# Substitutions in a nanobody against a Streptomyces response regulator

The starting design is a 125-residue nanobody modelled against a DNA-binding response regulator from Streptomyces.

Starting nanobody: EVQLLESGGGLVQPGGSLRLSCAASGFTGEILISSWVRQAPGKGPEWVSGIIVKDGSIYYARSVKGRFTISRDNSKNTLYLQMNSLRAEDTAVYYCARIAPTDDPRSRNLGTFYRGQGTLVTVSS

Target: MCLAEASHTVRGCGTALGGLRAVLDEPFDVMVLGLALPDVDGLEMLKMLRTVSDIPVVAVTDRHDERDLVRALDIGADDFLAGPFSGAHLVARMTAVLRRAAAGVVSTDVARVGGLVVDTKRREAFLDGTPLDLSRKEFDLLEFLAWRPGVVVPRGELFKRVWLRTYRGERTVDVHLSWLRRKLGESAALPRYLHTVRHVGIKLEAPEPDAATAG

Co-folded model of the target and the binder:
Amino acid sequence: MCLAEASHTVRGCGTALGGLRAVLDEPFDVMVLGLALPDVDGLEMLKMLRTVSDIPVVAVTDRHDERDLVRALDIGADDFLAGPFSGAHLVARMTAVLRRAAAGVVSTDVARVGGLVVDTKRREAFLDGTPLDLSRKEFDLLEFLAWRPGVVVPRGELFKRVWLRTYRGERTVDVHLSWLRRKLGESAALPRYLHTVRHVGIKLEAPEPDAATAG
Amino acid sequence: EVQLLESGGGLVQPGGSLRLSCAASGFTGEILISSWVRQAPGKGPEWVSGIIVKDGSIYYARSVKGRFTISRDNSKNTLYLQMNSLRAEDTAVYYCARIAPTDDPRSRNLGTFYRGQGTLVTVSS
Repeated sequence: MCLAEASHTVRGCGTALGGLRAVLDEPFDVMVLGLALPDVDGLEMLKMLRTVSDIPVVAVTDRHDERDLVRALDIGADDFLAGPFSGAHLVARMTAVLRRAAAGVVSTDVARVGGLVVDTKRREAFLDGTPLDLSRKEFDLLEFLAWRPGVVVPRGELFKRVWLRTYRGERTVDVHLSWLRRKLGESAALPRYLHTVRHVGIKLEAPEPDAATAG
Repeated sequence: EVQLLESGGGLVQPGGSLRLSCAASGFTGEILISSWVRQAPGKGPEWVSGIIVKDGSIYYARSVKGRFTISRDNSKNTLYLQMNSLRAEDTAVYYCARIAPTDDPRSRNLGTFYRGQGTLVTVSS
């Protein structure tokens, strides 16, 4: 049995696929993973889950086997609870895992690309330690790209995803790219972080200190 | 854009074999997991098998382990499922599915689920 909790909602899933799909489709806060799943071994499910998600996981089993405990934690469970246990014990474990995950939230809300640091939660950006004074849309554009380092994003997609509009707005994207480049201390002619890939789109990636000149 | 196209389904007698193929196109980034999912009539979807692309680890559902073999050909961007010793309960629509990196930076999840249109496998005497 897989359970996931999002604020005021609990989703129960009877299969590994159902649990994996639910976690990928919705922003759950914690997963309770029963190791005795009917479709896939629970430890294999945990391994697959960790390939695609860092959701906090409490692994549970009705079997009292310390090898399963050690293996679950080694694979990436955040806590383990062997049966028999009370509902209160499970809630206590979930609460502890959620508290530890909250302590690490800063790292999941901060994108780092070379000397560029983008803090999504505080809506702040820094280049080599110096704060950037960005407009709302400049920040949204930079943030979108900074979480996808090295990925080339077409201008139409940037407009759709950052401005949340379906109309063509590629000129609006280009104007904001120009403003953003200036605030980063670069230009289209002398790019450092922001690169135009002709006929494809825009990417953000860290400059290598000596890579471009080592030739 | 992205496309997953399954083929190789059909009618087969119990104990028989089939080989499913899935041609993929339009994926521009790293793939995290390539997999097969099936859905029997009147039932929810069931995961059959998958490959973690990064390290090649392979997983099978308990119901198919030992009978089905998943494989891939990277040069053709094609995923395969060899199904042996087929049983009536294997009757389902089989879907090729992929998990690719998500483009939502605030998601705790790193992947997005994509699925093809499916190919029907019927195991009947």

All structures and binding outcomes here are computed predictions, with no measured affinities behind them. Numbering is sequential along each chain and follows no antibody scheme.

The nanobody covers two helical stretches of the target. Its Ile33 (CDR1), Ile52 and Tyr59 (CDR2) gather around target Met48, while its framework Val37 and Trp47 rest on target Leu17. CDR3 spans target Arg21, Leu24 and Val52 and follows the loop from Ser53 to Pro56. This design is the current lead at the outset.

## I33E

Binder Ile33 lies against target Met48, Thr51 and Val52. The I33E variant is expected to show weaker binding than the current lead and is set aside. No reliable pose emerges, probably because a carboxylate is costly to bury on this largely nonpolar patch.

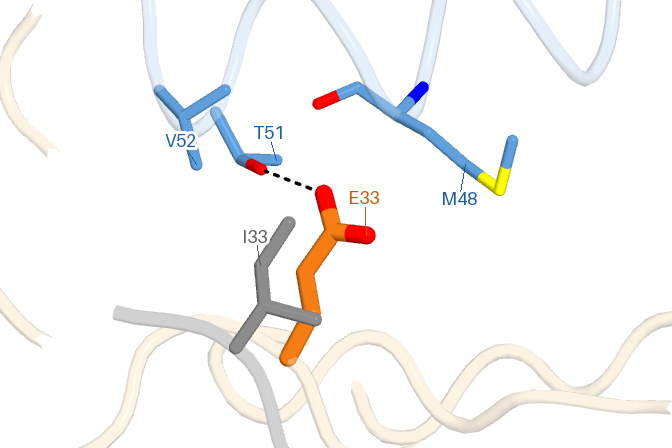
I33E beside target Met48, Thr51 and Val52, with the old side chain gray, the new one orange and target residues blue. Here and below, any dashes link polar atoms that lie close in one sampled model; the discussion ignores those that don't recur across predictions.

## D103A

In CDR3, Asp103 forms a salt bridge with target Arg161 and a backbone hydrogen bond to Arg148, but sits near the like-charged Glu157. The D103A variant shows essentially unchanged predicted binding and is not kept. Ala103 makes no lasting contact, so the aspartate's attractions may be minor or offset by the repulsion.

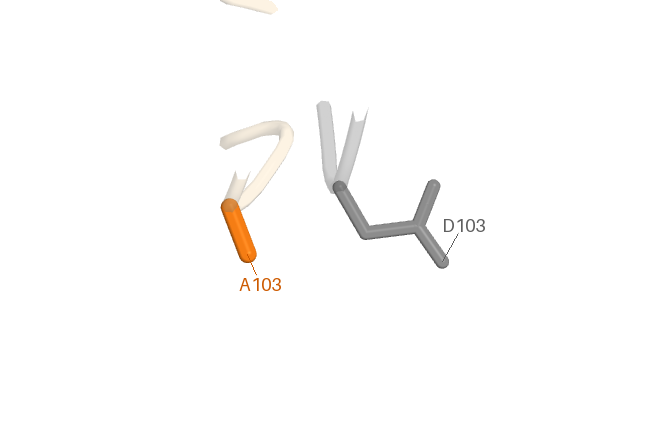
D103A, with no target residue near enough to be drawn.

## P105E

Pro105 of CDR3 only grazes target Arg148. Computationally, the binder carrying P105E binds comparably to the current lead, which stays. Glu105 brushes target Arg122 without forming a salt bridge, suggesting a peripheral position.

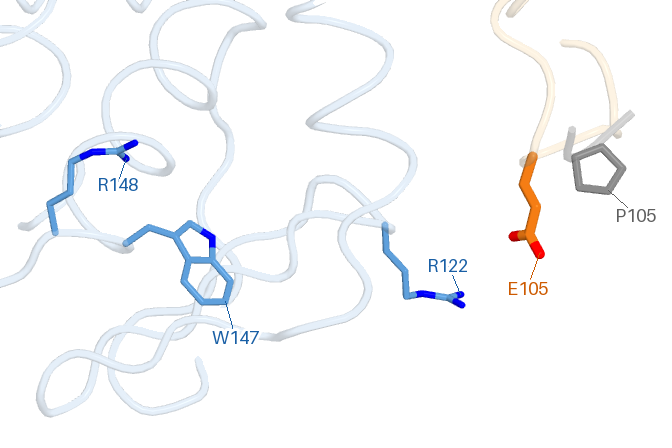
P105E with target Arg122, Trp147 and Arg148.

## Y59R

Binder Tyr59 rests on target Glu44, Lys47 and Met48. Binding after Y59R is predicted to be weaker, and the candidate is dropped. It has no dependable pose. Although arginine could in principle pair with Glu44, it likely covers Met48 less well than a ring and brings positive charge near Lys47.

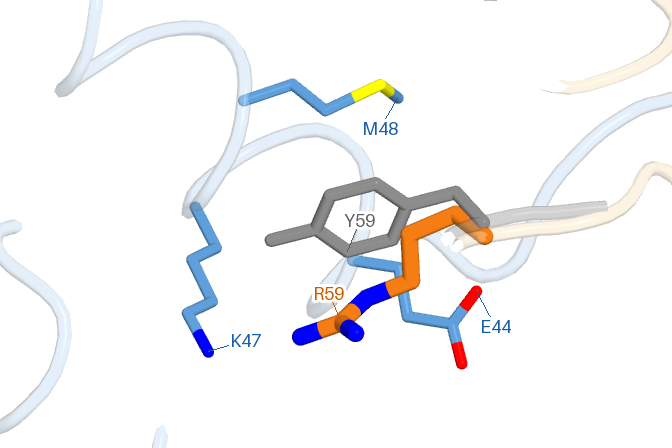
Y59R laid onto the earlier pose, with target Glu44, Lys47 and Met48.

## F113E

Phe113 of CDR3 leans on target Arg21. The F113E variant is expected to bind more weakly than the current lead and is discarded. With no trustworthy pose, there is no evidence of a salt bridge. The arginine may serve better as a surface for a ring than as a charge partner.

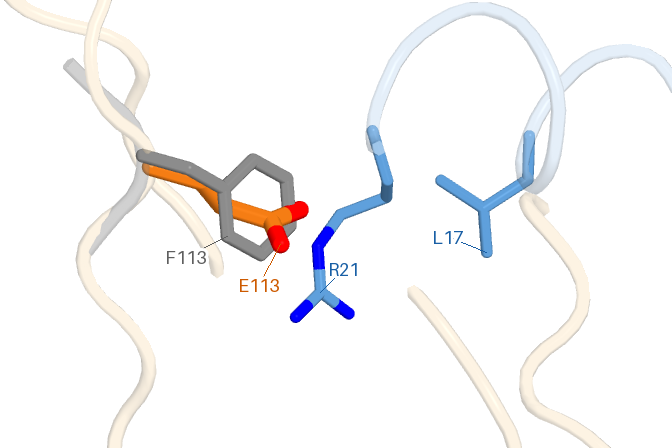
F113E laid onto the earlier pose, with target Leu17 and Arg21.

## L110W

Leu110 of CDR3 touches target Val52, and their backbones share a hydrogen bond. The L110W variant shows greatly improved predicted binding and becomes the current lead.

Trp110 keeps that bond, adds another to the backbone of target Thr51, and spreads over Thr51, Val52, Ser53, Asp54 and His176. The pose shifts, bringing binder Arg108 near the like-charged target Arg136. The indole offers a broad face and a hydrogen-bond donor that leucine lacks, which plausibly explains the gain.

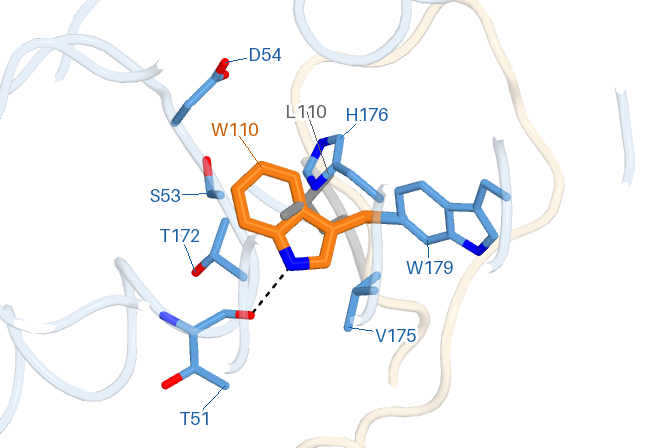
L110W with target Thr51, Ser53, Asp54, His176 and nearby residues.

## Y59F + N109P + F113L

In the current lead, Tyr59 contacts target Glu44 and Met48, and Phe113 contacts target Leu17 and Arg21. Asn109 of CDR3 sits on target Val23 and Leu24, hydrogen bonding to the Val23 backbone and to Ser53. Computationally, this candidate binds very unfavorably compared with the current lead and is dropped.

Phe59 keeps the tyrosine's partners, but Pro109 merely skims Leu24 and Leu113 reaches only Arg21. The pose moves, and binder Trp47 and Arg108 lose contacts too. Proline's inability to donate hydrogen bonds is a likely contributor, though its effect is not isolated.

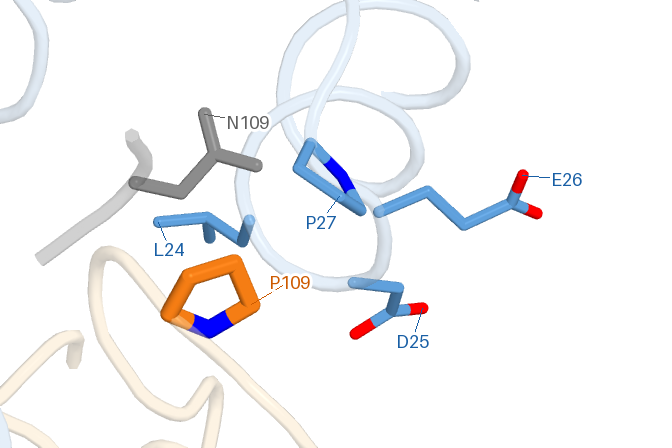
N109P with target Leu24, Asp25, Glu26 and Pro27.

## K54R + I99K + R108I

Lys54 of CDR2 touches target Arg171, and Ile99 of CDR3 lies on target Leu24 and Val52. Binder Arg108 runs along target Asp54, Ile55 and Pro56, holding Asp54 by a salt bridge and a backbone hydrogen bond. Binding after these substitutions is predicted to be much weaker, so none is kept.

The candidate cannot be placed with confidence. A lysine among nonpolar residues and the removal of a salt bridge could both contribute.

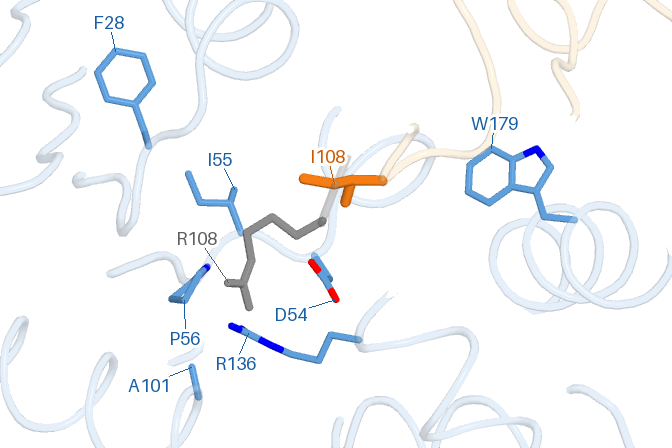
R108I laid onto the earlier pose, with target Asp54, Ile55, Pro56 and surrounding residues.

## F113Y

Binder Phe113 lies against target Leu17 and Arg21. The F113Y variant is expected to show binding on par with the current lead, which stays. Tyr113 keeps Arg21 but gives up Leu17, suggesting that a ring against the arginine is sufficient here.

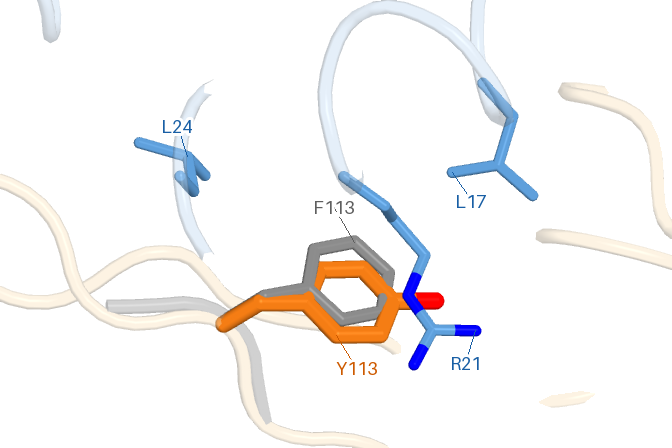
F113Y with target Leu17, Arg21 and Leu24.

## R108N + F113V

Binder Arg108 pairs with target Asp54 and follows its loop, while binder Phe113 covers target Leu17 and Arg21. The R108N + F113V variant shows sharply reduced predicted binding and is set aside. No convincing pose results. Both replacements are shorter, and losing the charge, the ring or both may loosen CDR3.

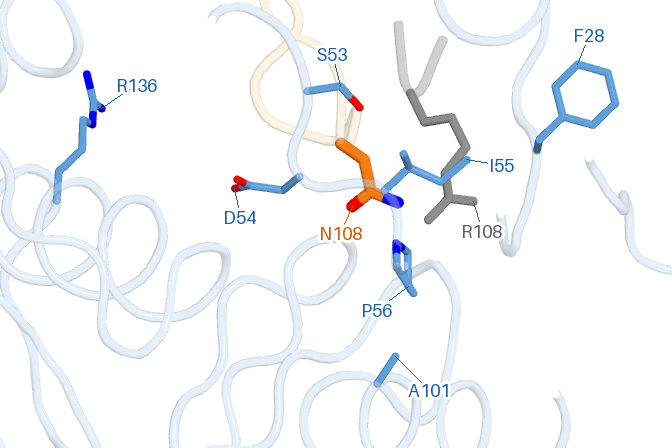
R108N with target Ser53, Asp54, Ile55, Pro56 and surrounding residues.

## Y59W + T102V

Binder Tyr59 sits on target Glu44 and Met48, while Thr102 of CDR3 hardly reaches target Trp179. Computationally, the binder carrying Y59W + T102V binds favorably compared with the current lead and replaces it.

Trp59 retains both partners and extends to target Val40, whereas Val102 has no persistent contact. Wider nonpolar coverage by the indole is the more visible explanation, but neither substitution is tested alone.

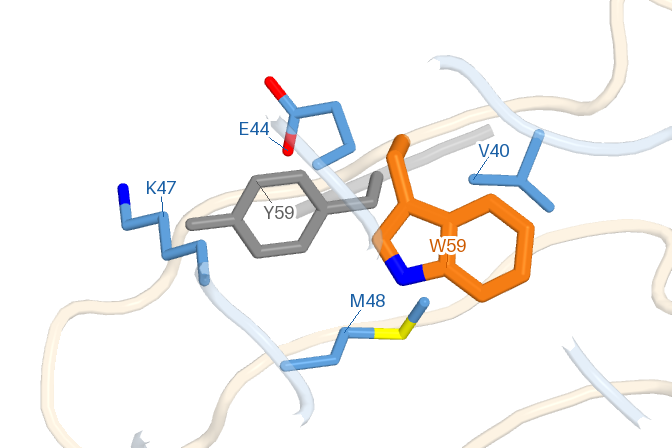
Y59W with target Val40, Glu44, Lys47 and Met48.

## R108Q + F113L

Binder Arg108 now contacts target Asp54 and Pro56 with its salt bridge intact, and binder Phe113 still meets target Leu17 and Arg21. Binding after R108Q + F113L is predicted to be weaker, and the current lead stands.

Gln108 keeps the backbone bond to Asp54, touches target Ile55 and bonds to the backbone of target Phe28, but forms no salt bridge. Leu113 only grazes its partners, and binder Ile99 leaves target Leu24. The new hydrogen bond apparently cannot repay these losses.

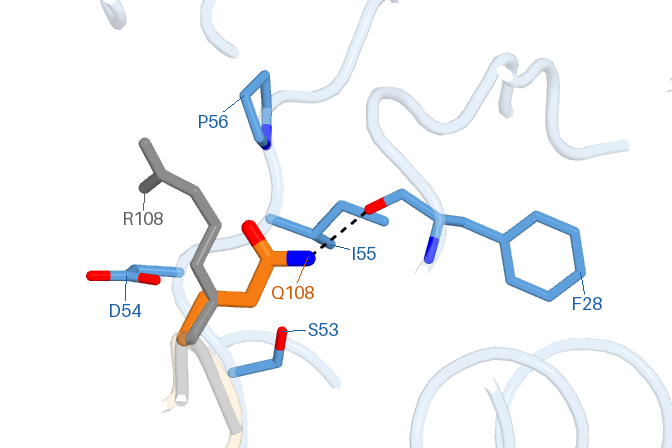
R108Q with target Phe28, Ser53, Asp54, Ile55 and Pro56.

## G29F + T112V + F113Y

Gly29 of CDR1 and Thr112 of CDR3 have no stable target contacts, while Phe113 rests on target Leu17 and Arg21. This variant is expected to bind about as well as the current lead and is not carried forward.

Phe29 brushes target Trp179 and Arg182, Val112 remains unengaged, and Tyr113 keeps both partners. Binder Ile99 gains target Leu20. The added nonpolar surface seems too lightly engaged to matter.

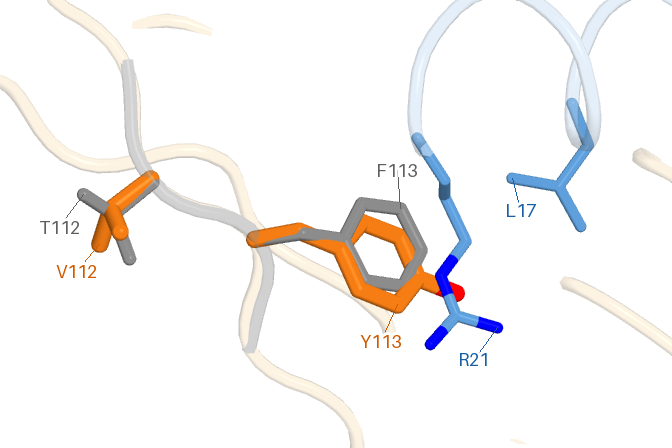
F113Y and T112V with target Leu17 and Arg21.

## I99R

Binder Ile99 nestles against target Leu24 and Val52. The I99R variant shows greatly reduced predicted binding and is discarded. It yields no reliable pose. This single substitution, consistent with the earlier candidate containing I99K, suggests that the nonpolar patch tolerates a long, charged side chain poorly.

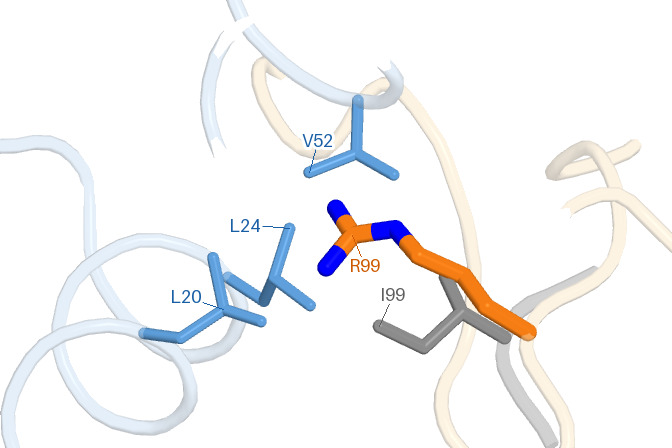
I99R laid onto the earlier pose, with target Leu20, Leu24 and Val52.

## D55Y + W59V + G111P

Asp55 of CDR2 lightly touches target Lys47, binder Trp59 covers target Val40, Glu44 and Met48, and Gly111 of CDR3 skims target Leu24 and Val52. Computationally, this candidate binds unfavorably compared with the current lead and is dropped.

Tyr55 grazes target Thr51, Pro111 stays marginal, and Val59 falls short of Val40. As the pose shifts, binder Ile33 loses target Thr51, and binder Trp47 loses target Ala16 and Leu20. The smaller side chain at 59 or a stiffer CDR3 could be responsible.

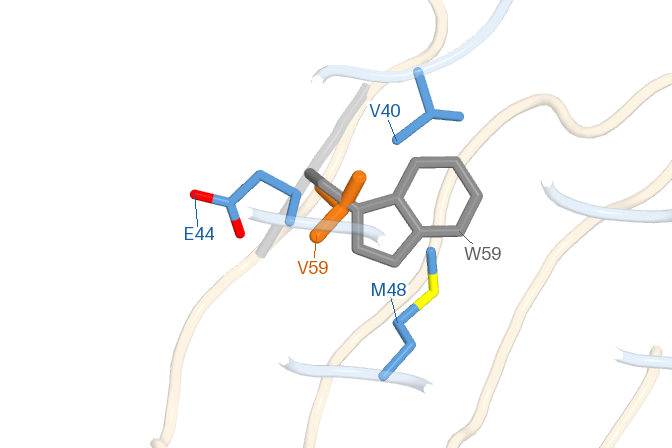
W59V with target Val40, Glu44 and Met48.

## R108I + F113M

Binder Arg108 holds target Asp54 and Pro56, and binder Phe113 lies on target Leu17 and Arg21. Binding after R108I + F113M is predicted to be weaker, so the current lead remains.

Ile108 preserves the backbone bond and contacts target Asp54 and Ile55, while Met113 keeps the ring's partners. The salt bridge disappears, binder Ile33 loses target Thr51 as binder Ile52 gains it, and binder Ile99 loses target Leu24. Nonpolar contact alone may be a poor replacement for the charge pair or the ring.

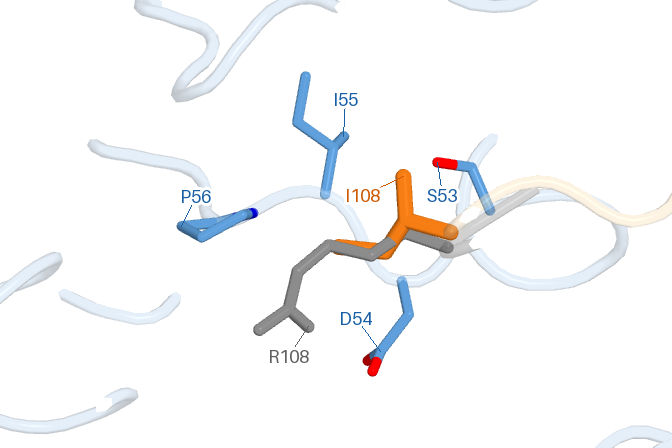
R108I with target Ser53, Asp54, Ile55 and Pro56.

## P101R + N109S + F113Y

Pro101 of CDR3 has no steady partner. Binder Asn109 rests on target Val23 and Leu24 and links the Val23 backbone to Ser53, while binder Phe113 meets target Leu17 and Arg21. This variant is expected to show stronger binding than the current lead and takes its place.

Ser109 preserves both hydrogen bonds and the Leu24 contact with a smaller side chain. Tyr113 keeps Arg21, Arg101 finds no regular partner, and binder Leu32 gains target Thr51. Serine may fit more easily, but the contacts do not clearly explain the gain or assign it to one substitution.

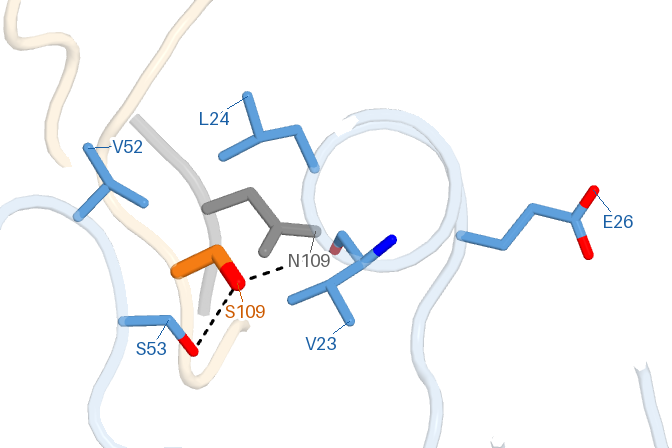
N109S with target Val23, Leu24, Glu26, Val52 and Ser53.

## W59M + W110I

Binder Trp59 covers target Val40, Glu44 and Met48, and binder Trp110 spans target Thr51 through Asp54. The W59M + W110I variant shows reduced predicted binding and is not kept.

Met59 misses Val40, and Ile110 retains only its packing and backbone bond with Val52, giving up the hydrogen bond to Thr51. Binder Leu32 and Trp47 lose target Thr51 and Ala16, respectively. The smaller side chains presumably cannot match the reach of the indoles.

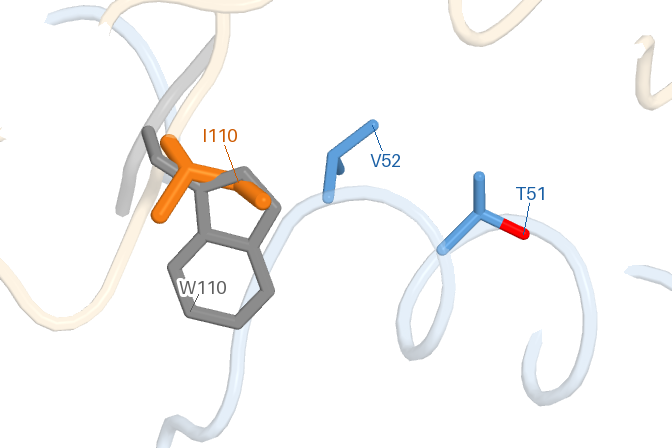
W110I with target Thr51 and Val52.

## Y59W + P101R + T102V + N109S + L110W + F113Y

The best design overall carries these six substitutions. It is predicted to bind far better than the starting nanobody, with moderate confidence in the modelled interface.

Final design: EVQLLESGGGLVQPGGSLRLSCAASGFTGEILISSWVRQAPGKGPEWVSGIIVKDGSIWYARSVKGRFTISRDNSKNTLYLQMNSLRAEDTAVYYCARIARVDDPRSRSWGTYYRGQGTLVTVSS

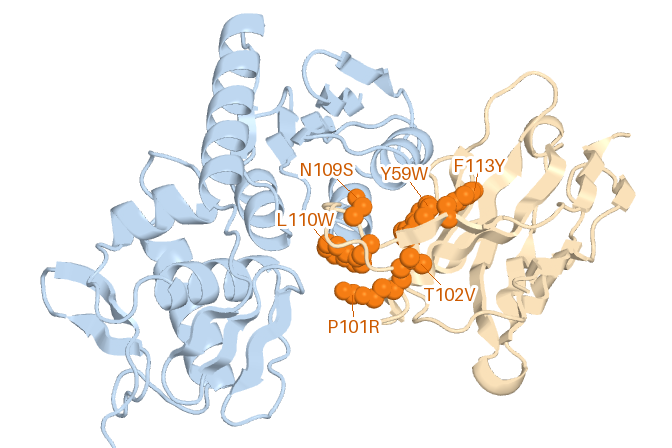
The whole final complex, with the target pale blue, the binder pale orange and side chains that differ from the start as orange spheres.

## What this target wants from a binder

The predictions favor broad aromatic side chains around a nonpolar center. The clearest case is tryptophan at binder position 110, covering target Thr51 through Asp54 and bonding to the backbone. Tryptophan at 59 also appears favored, reaching target Val40 as well as Met48, although that evidence comes from combined substitutions. At 113, phenylalanine and tyrosine serve similarly against target Arg21. Binder positions 33 and 99 suit nonpolar residues such as isoleucine, facing target Met48, Leu24 and Val52.

The favored polar residues have specific partners. Binder Arg108 pairs with target Asp54, and every candidate replacing it fares worse, though always with other substitutions present. Serine or asparagine at binder position 109 connects target Val23 and Ser53.

The predictions argue against glutamate at binder positions 33 or 113 and arginine at 59 or 99, even where an opposite charge lies nearby. With less certainty, they disfavor proline at 109 and smaller, nonaromatic residues at 59, 110 and 113. The substitutions tried at 103 and 105 make little predicted difference.